The target was a bacterial nuclear transport factor 2 family protein.

Target sequence: MKTTFTAKSVALITLFVFGCTHSTSITESEVIKAINNFFSALDVEKFDRNRVADLVTNDFRIYEMENDFTLEQFFEYVDSQSQGLSATSWELSNYTVSIDEHSAHVHYSNKGEFVMTDDKGNEKTLHIEWLESAYFVQENGVLKLKFLHSDDITKENSTDSE

Starting nanobody, numbered sequentially along the chain rather than by an antibody scheme: QVQLVESGGGLVQAGGSLRLSCAASGSTVFQGNVGWYRQAPGKQREVVATSNFFGTAEYADSVKGRFTISRDNDKNTVDLQMNNLKPEDTADYYCRATRLGRYGPGKDYWGQGTQVTVSS

Backbone model:
Amino acid sequence: MKTTFTAKSVALITLFVFGCTHSTSITESEVIKAINNFFSALDVEKFDRNRVADLVTNDFRIYEMENDFTLEQFFEYVDSQSQGLSATSWELSNYTVSIDEHSAHVHYSNKGEFVMTDDKGNEKTLHIEWLESAYFVQENGVLKLKFLHSDDITKENSTDSE
Amino acid sequence: QVQLVESGGGLVQAGGSLRLSCAASGSTVFQGNVGWYRQAPGKQREVVATSNFFGTAEYADSVKGRFTISRDNDKNTVDLQMNNLKPEDTADYYCRATRLGRYGPGKDYWGQGTQVTVSS
């Protein structure tokens, strides 16, 4: 007599998706994207204080040049220094990421280029390199930068074309 | 910690010459704005010579044509060549340098000073 197919309707419904349980987990690529987004938001041509503020915690700190800046103090520094600065770029590399359940740390190399122009139209490009360390916390499922420490590698301008 | 250290001061007769040098200890480079300042006894500190990031030098009127500020890339120093010295040039001389930050000029540093005495 004819056999009936009754065995297949059951397994699919239990598949529900605790797959979401790892969608909130921090990944290495998210940390690297987050620190690159921070420097992209600092680009002198696109600088927007609200965009930068959205990327950091309320208690965010930058340690740089023996200073301890709050975000607002950092914005005051940026405002006071940006005259004559026409272009900025940062190239981050050599990432090392450490991830916990709700936080992450990354350290990396950073190569900056800054195009400066004087009042006579003379232009000079400044090259600075840093070793940097950044600490992120997850707030409501979003990575926020809590702390950035920068240690500049002292470097003279090139004179190789002489 | 960045420290600036001046050298080359001393006693010299009027009409003579001295070369001051400023070196940094630590991670500072002389890429930004640099300058030499002086303070005579009983007077306020005054600017002597500056060189900005672009290499533009400016001098106090009292030293123009006699003093030259320069950067020495081989020695990683900022120098002040002082020629045709006068008794009025007697002072403590201080180096100043601006450490660069990610948006251009950042923190300023001062040296401890070196004494120049010009006898008549």
């Amino acid at each position: 007599m004819k056999t009936t197919f009754t065995a297949k309707s059951v397994a699919l419904i239990t598949l529900f998706v605790f797959g979401c349980t790892h969608s909130t987990s921090i990944t290495e690529s998210e940390v690297i994207k987050a620190i690159n987004n921070f420097f992209s938001a600092l680009d002198v041509e696109k600088f927007d204080r609200n965009r930068v503020a959205d990327l950091v915690t309320n208690d965010f700190r930058i340690y740089e040049m023996e200073n301890d800046f709050t975000l607002e103090q950092f914005f005051e520094y940026v405002d006071s220094q940006s005259q004559g600065l026409s272009a900025t770029s940062w190239e981050l590399s050599n990432y090392t990421v450490s991830i916990d359940e709700h936080s992450a740390h990354v350290h990396y190399s950073n190569k900056g280029e800054f195009v400066m122009t004087d009042d006579k139209g003379n232009e000079k490009t400044l090259h600075i390199e840093w070793l940097e360390s950044a600490y992120f916390v997850q707030e409501n499922g979003v990575l926020k930068l809590k702390f950035l420490h920068s240690d500049d590698i002292t470097k003279e301008n090139s004179t190789d074309s002489e | 910690q960045v420290q600036l250290v001046e050298s080359g001061g001393g006693l010299v007769q009027a009409g003579g010459s001295l070369r001051l040098s400023c070196a940094a200890s630590g991670s500072t480079v002389f890429q930004g704005n640099v300058g030499w300042y002086r303070q005579a006894p009983g007077k306020q500190r005054e600017v002597v010579a500056t060189s900005n990031f672009f290499g533009t030098a400016e001098y106090a009127d009292s030293v123009k044509g006699r003093f030259t500020i320069s950067r020495d890339n081989d020695k990683n120093t900022v120098d002040l060549q002082m020629n045709n010295l006068k008794p009025e040039d007697t002072a403590d001389y201080y180096c100043r340098a601006t450490r660069l930050g990610r948006y251009g000029p950042g923190k300023d540093y001062w040296g401890q000073g070196t004494q120049v005495t010009v006898s008549s």

All structures and binding effects described here were computed, and none was measured.

The first variant combined T56D, R102I and Y103R. In CDR2, T56 had no steady contact. In CDR3, R102 lay against target F39, F74 and W130 and formed salt bridges with E64 and E132, while Y103 rested on target L42, V44, Y77, V78, L85 and W90. This variant was predicted to bind far more avidly than the starting design, and it became the incumbent. I102 gave up the salt bridges but kept the aromatic contacts and added target I62, suggesting that this greasy pocket suited a nonpolar side chain. R103 retained much of the tyrosine's packing, presumably through its aliphatic stem, and hydrogen-bonded to target S82. D56 sat near the like-charged target D118 and may simply have been carried along.

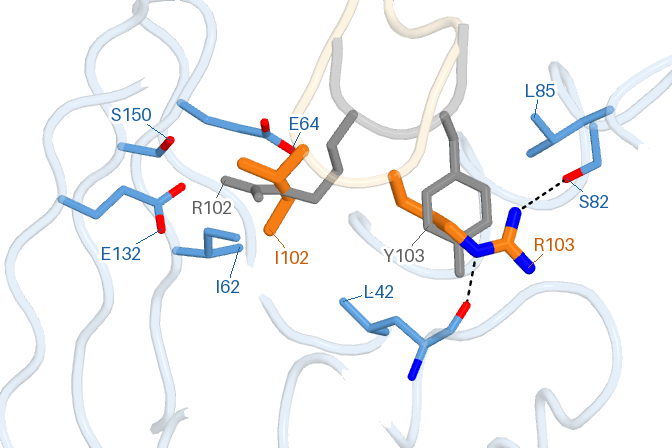
R102I and Y103R among target L42, I62, E64, S82 and E132, with old side chains gray, new ones orange and target residues blue. Throughout, dashed lines are the polar contacts of just the one model drawn; the description keeps to bonds found in a majority of the models.

Next came G26L, D108T and Y109R. Binder G26 and D108 had no steady partners, while Y109 hydrogen-bonded to target N67 and the M65 backbone. Under these mutations, predicted affinity fell sharply. No reliable pose emerged, so contacts could not explain the drop.

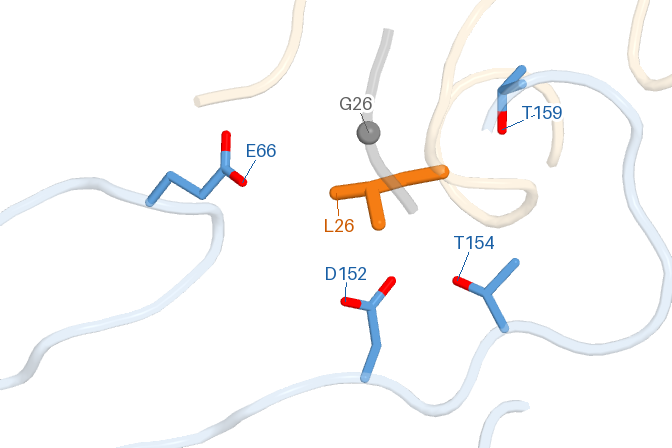
G26L laid onto the incumbent's pose, with target E66, D152 and T154.

L100G, G104R and P105T all altered CDR3, where L100 packed against target L126 and I128, G104 grazed F114, and P105 rested on M116. The computed outcome was a large loss of binding. The complex could not be modelled with confidence, but moving a glycine and removing a proline could have changed the loop's preferred shape.

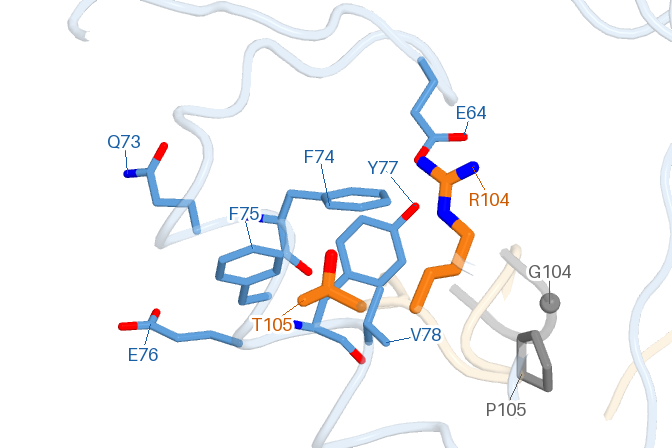
P105T and G104R laid onto the incumbent's pose, with target E64, F74, Y77 and V78.

Another variant carried T28S, F54T and G101N. Binder T28 brushed target T154, F54 spread across M116 to D118 and N122 to K124, and G101 lightly touched E64, M65 and nearby aromatics. Introducing these mutations was expected to lower binding greatly. The pose shifted, S28 remained peripheral, and N101 hydrogen-bonded to target E64. T54 hydrogen-bonded to target D118 but packed only there and on N122, probably a poor exchange for the ring's broad coverage.

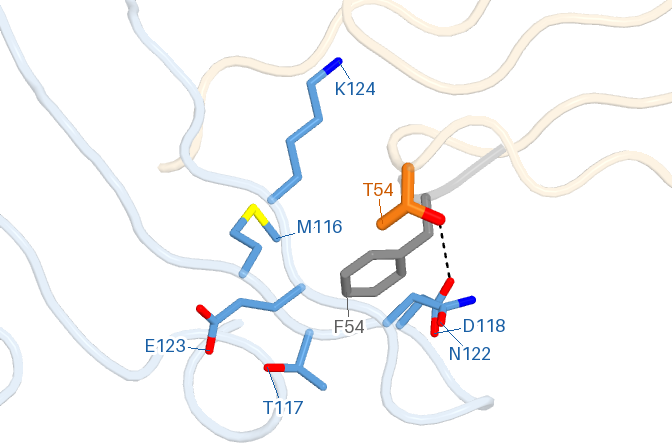
F54T beside target M116, D118, N122 and K124.

T28S was then paired with F54Y and G104Y, again changing the binder's light contacts with target T154 and F114 and its broad contact around M116. Modelled binding got much worse. With no dependable pose, the cause remained open, although a ring might not have fitted where the binder had only glycine.

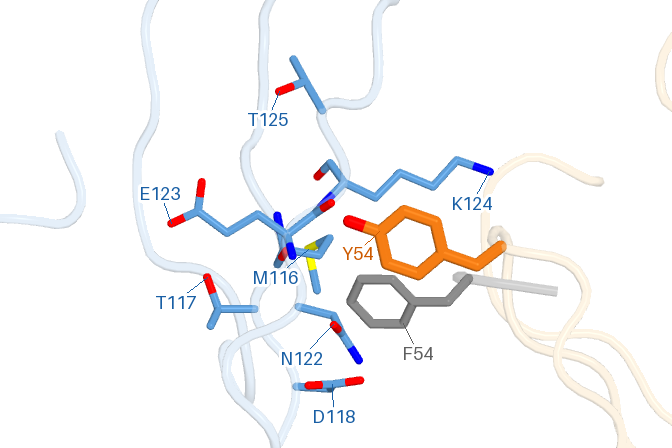
F54Y laid onto the incumbent's pose, with target M116 to D118 and N122 to T125.

F53L, F54D and L100Y followed. Binder F53 packed on target M116 and L126 and made a backbone hydrogen bond to K124, F54 covered the adjoining patch, and L100 touched L126 and I128. The predicted result was a loss of affinity. In a shifted pose, Y100 added packing on target F114 and a backbone bond to W130, but L53 and D54 only grazed H127 and T125, respectively. Losing the CDR2 packing probably outweighed the additions.

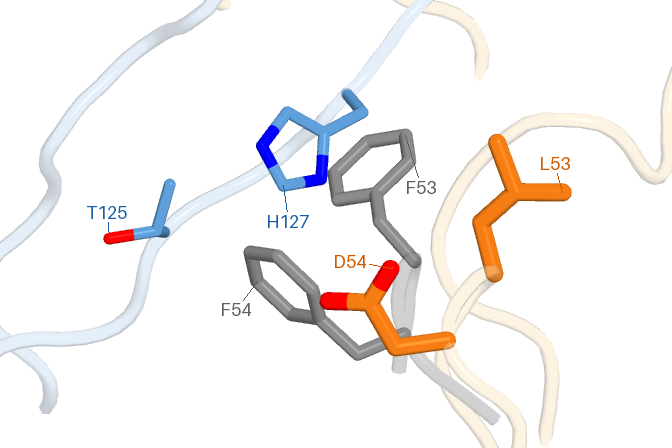
F54D and F53L with target T125 and H127, the incumbent laid onto the new pose.

F53L and F54D were also tried with L100P, replacing the same binder residues around target M116, L126 and I128. This variant was predicted to bind far less avidly than the incumbent. The pose moved again: L53 met target I128, D54 skimmed H127, and P100 kept the leucine's partners. Only position 100 differed from the preceding variant, so proline seemed less suitable than tyrosine in this background, perhaps because it restricts the backbone and cannot donate a hydrogen bond.

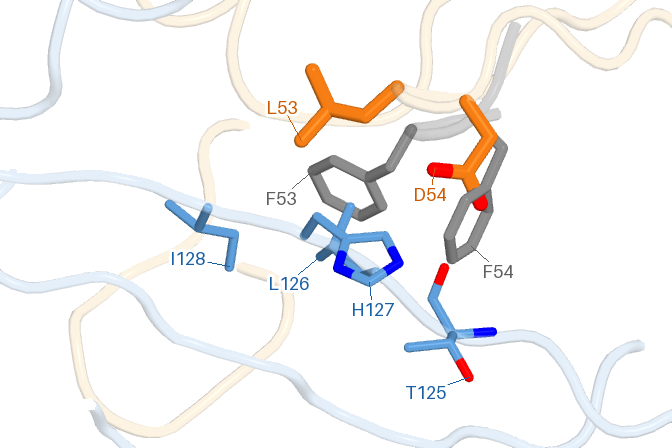
F54D and F53L with target T125 to I128, the incumbent laid onto the new pose.

The next combination was T28L, F54Y and R99K. Binder T28 was barely engaged, F54 lay on its usual patch, and R99 packed on target M65 while forming salt bridges with E66 and D152. Under these mutations, computed affinity moved downward. L28 reached target I128, but Y54 lost N122 to K124, and K99 kept only the D152 bridge. Lysine may have been less able than arginine's broad head to span separate carboxylates.

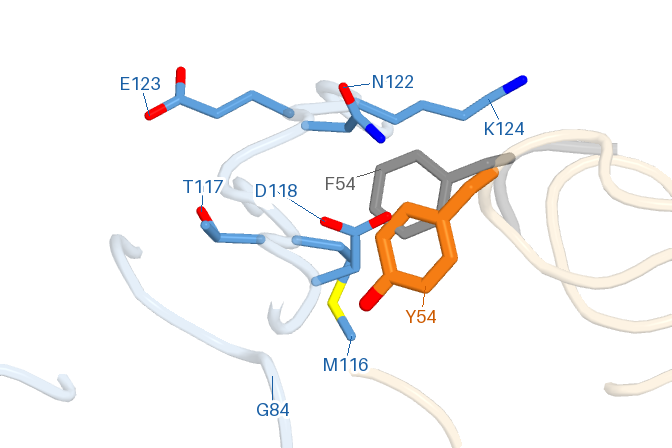
F54Y with target M116 to D118 and N122 to K124.

G26A, F53W and F54Y changed a binder glycine with no steady partner and the phenylalanines that shared target M116. The expected outcome was a loss of binding. A26 still made no lasting contact, W53 packed only on target L126, and Y54 only on K124. The enlarged rings apparently fitted less well, despite remaining aromatic.

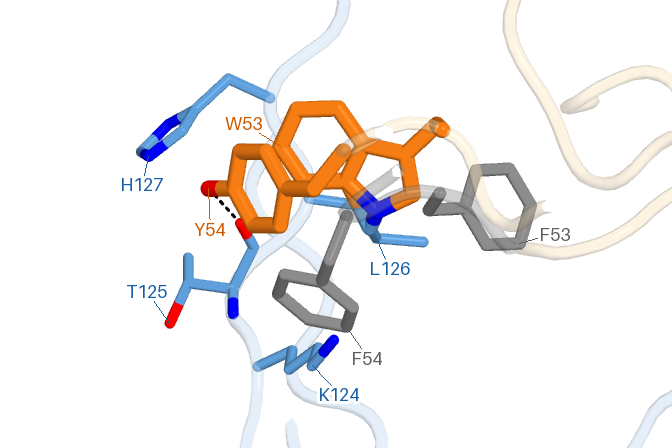
F54Y and F53W with target K124 to H127, the incumbent laid onto the new pose.

T28R, F53V and P105V came next. Binder T28 skimmed target T154, F53 engaged M116, K124 and L126, and P105 also touched M116. Introducing these mutations was predicted to raise binding, and the variant became the incumbent. R28 formed salt bridges with target D151 and D152 and hydrogen-bonded to the D152 backbone. V53 kept only target M116, while V105 packed on the helix bearing Y77, V78 and Q81. Charge pairing and helix packing both plausibly helped, though neither was tested alone.

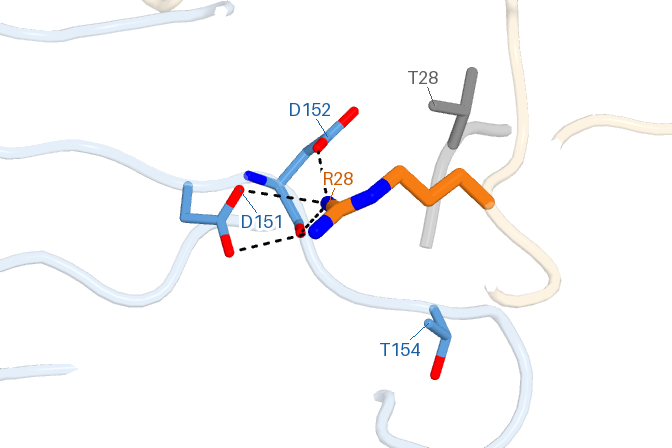
T28R with target D151, D152 and T154, the previous incumbent laid onto the new pose.

On this new background came S27I, G104T and Y109W. Binder S27 brushed target T154 to E156, G104 grazed F114, and Y109 packed on and hydrogen-bonded to E66. Predicted binding got much worse. I27 remained marginal, and W109 lost the hydrogen bond. T104 settled on target Y77, V78 and Q81 as binder V105 lost Y77 and V78, suggesting that the added side chain displaced its neighbor.

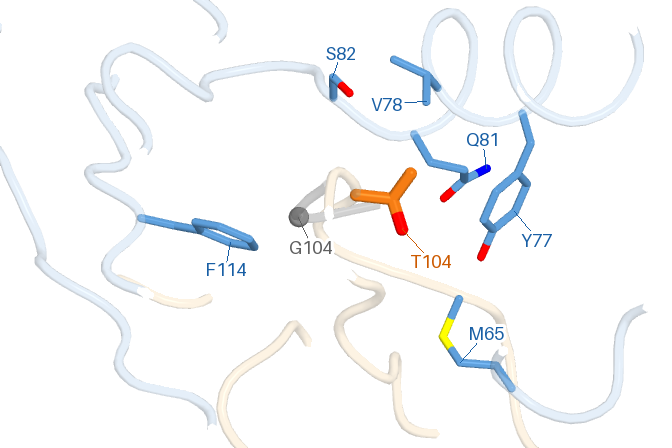
G104T with target Y77, V78, Q81 and F114.

R28K, F54P and G104S altered the binder's bridges to target D151 and D152, its packing from M116 to K124, and its slight contact with F114. The modelled result was a steep loss of affinity. The pose shifted, K28 bridged only to target D151, and S104 met Y77 and Q81. P54 had no steady contact and V53 left target M116, so the release of CDR2 was a likely contributor.

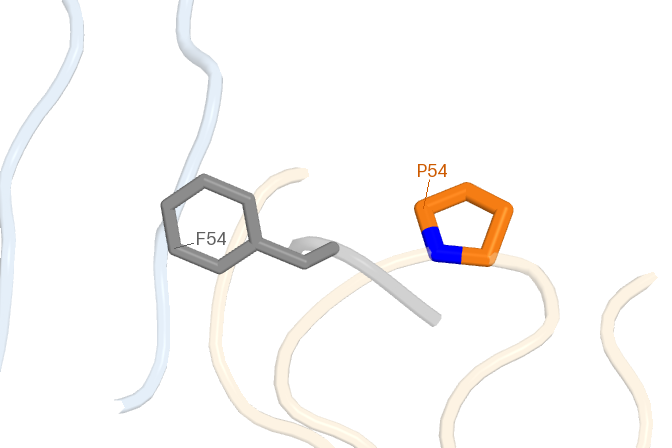
F54P with the incumbent laid onto the new pose and no target residue close enough to draw.

R28T and R103Y restored starting residues alongside G104P. Binder R28 paired with the target aspartates, R103 packed on L42, V44, V78 and W90, and G104 lay near F114. The variant was predicted to bind far less avidly than the incumbent. Y103 still occupied the same site and P104 packed on target L85 and F114, but T28 made no salt bridges. That loss, or a stiffened CDR3, could have been responsible.

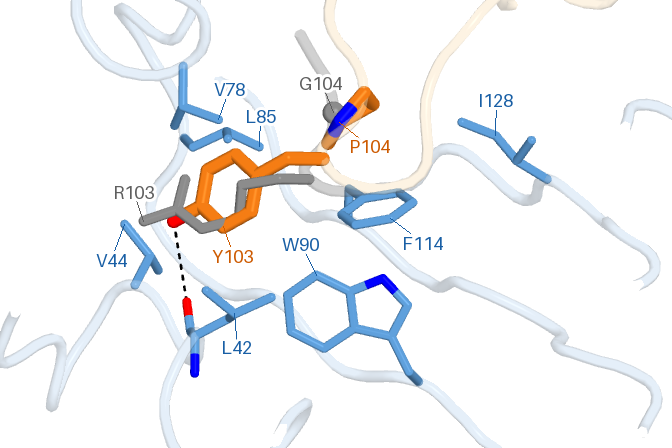
R103Y and G104P with target L42, V44, V78, L85, W90 and F114.

F54E, G101E and G104K put charges in place of the binder's ring on the target M116 patch and its glycines near E64 and F114. Under these mutations, expected affinity dropped steeply. No trustworthy pose was found. The glutamates might have been repelled by target D118, E123 and E64, but this was conjecture.

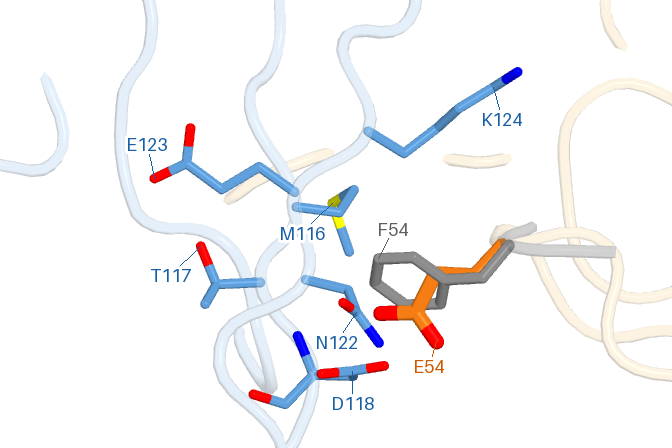
F54E laid onto the incumbent's pose, with target M116, D118, E123 and K124.

Q31N, R99Y and V105T were tried together. Binder Q31 hydrogen-bonded to the target H127 backbone, R99 bridged to E66, D151 and D152, and V105 packed on Y77, V78 and Q81. The computed outcome was a large loss of binding. The shorter N31 lost its hydrogen bond, and T105 traded some helix packing for a backbone bond to target Y77. Y99 kept only target M65, probably leaving the acidic surface short of a positive partner.

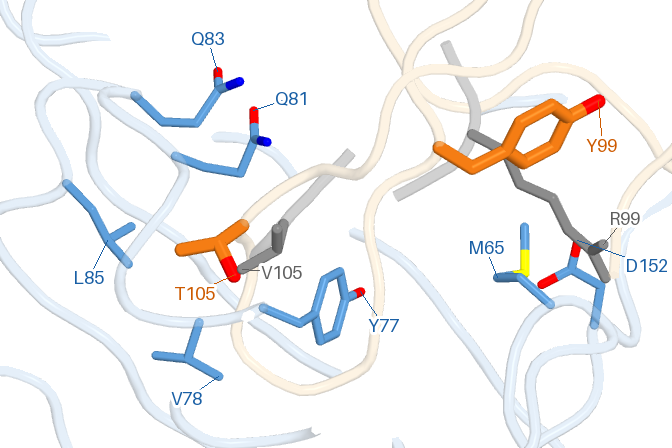
V105T and R99Y with target M65, Y77, V78, Q81 and D152.

F54R, R103M and V105W replaced binder residues that lay on the target's M116 patch, its L42 and W90 site, and its Y77 helix, respectively. Introducing them was predicted to lower binding greatly. R54 moved to target H127, and M103 lost the bond to the L42 backbone while shifting toward F47, F74 and F75. W105 packed widely, from target E64 to Q81, but these new contacts apparently did not make up for the abandoned ones.

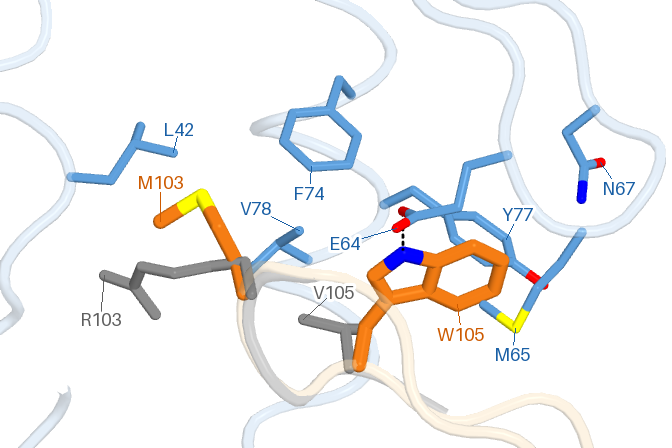
R103M and V105W with target L42, E64, M65, F74, Y77 and V78.

The best design overall carried T28R, F53V, T56D, R102I, Y103R and P105V. It had a confidently modelled interface and was predicted to bind far better than the starting nanobody.

Final sequence: QVQLVESGGGLVQAGGSLRLSCAASGSRVFQGNVGWYRQAPGKQREVVATSNVFGDAEYADSVKGRFTISRDNDKNTVDLQMNNLKPEDTADYYCRATRLGIRGVGKDYWGQGTQVTVSS

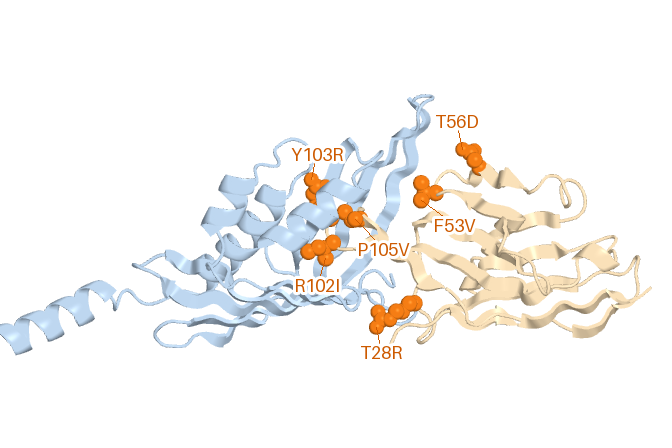
The whole final complex, with the target pale blue, the binder pale orange and side chains that differ from the start shown as orange spheres.

Because mutations always came in groups, the preferences at single positions remained inferences. In CDR3, the predictions favored isoleucine at 102 against target F39, I62, F74 and W130, arginine at 103 along L42, V44, V78 and W90, and valine at 105 on the Y77 helix. They favored arginines at binder 28 and 99 facing target D151 and D152, with R99 also reaching E66, and hydrogen-bonding side chains at binder 31 and 109. In CDR2, they favored phenylalanine at 54 across target M116 to D118 and N122 to K124, while valine sufficed at 53.

The predictions argued against replacing binder F54, even with tyrosine, against adding a side chain at G101 or G104, and against swapping R28 or R99 for lysine or a neutral residue. Every variant that did any of these was predicted to bind worse, even when it gained contacts elsewhere.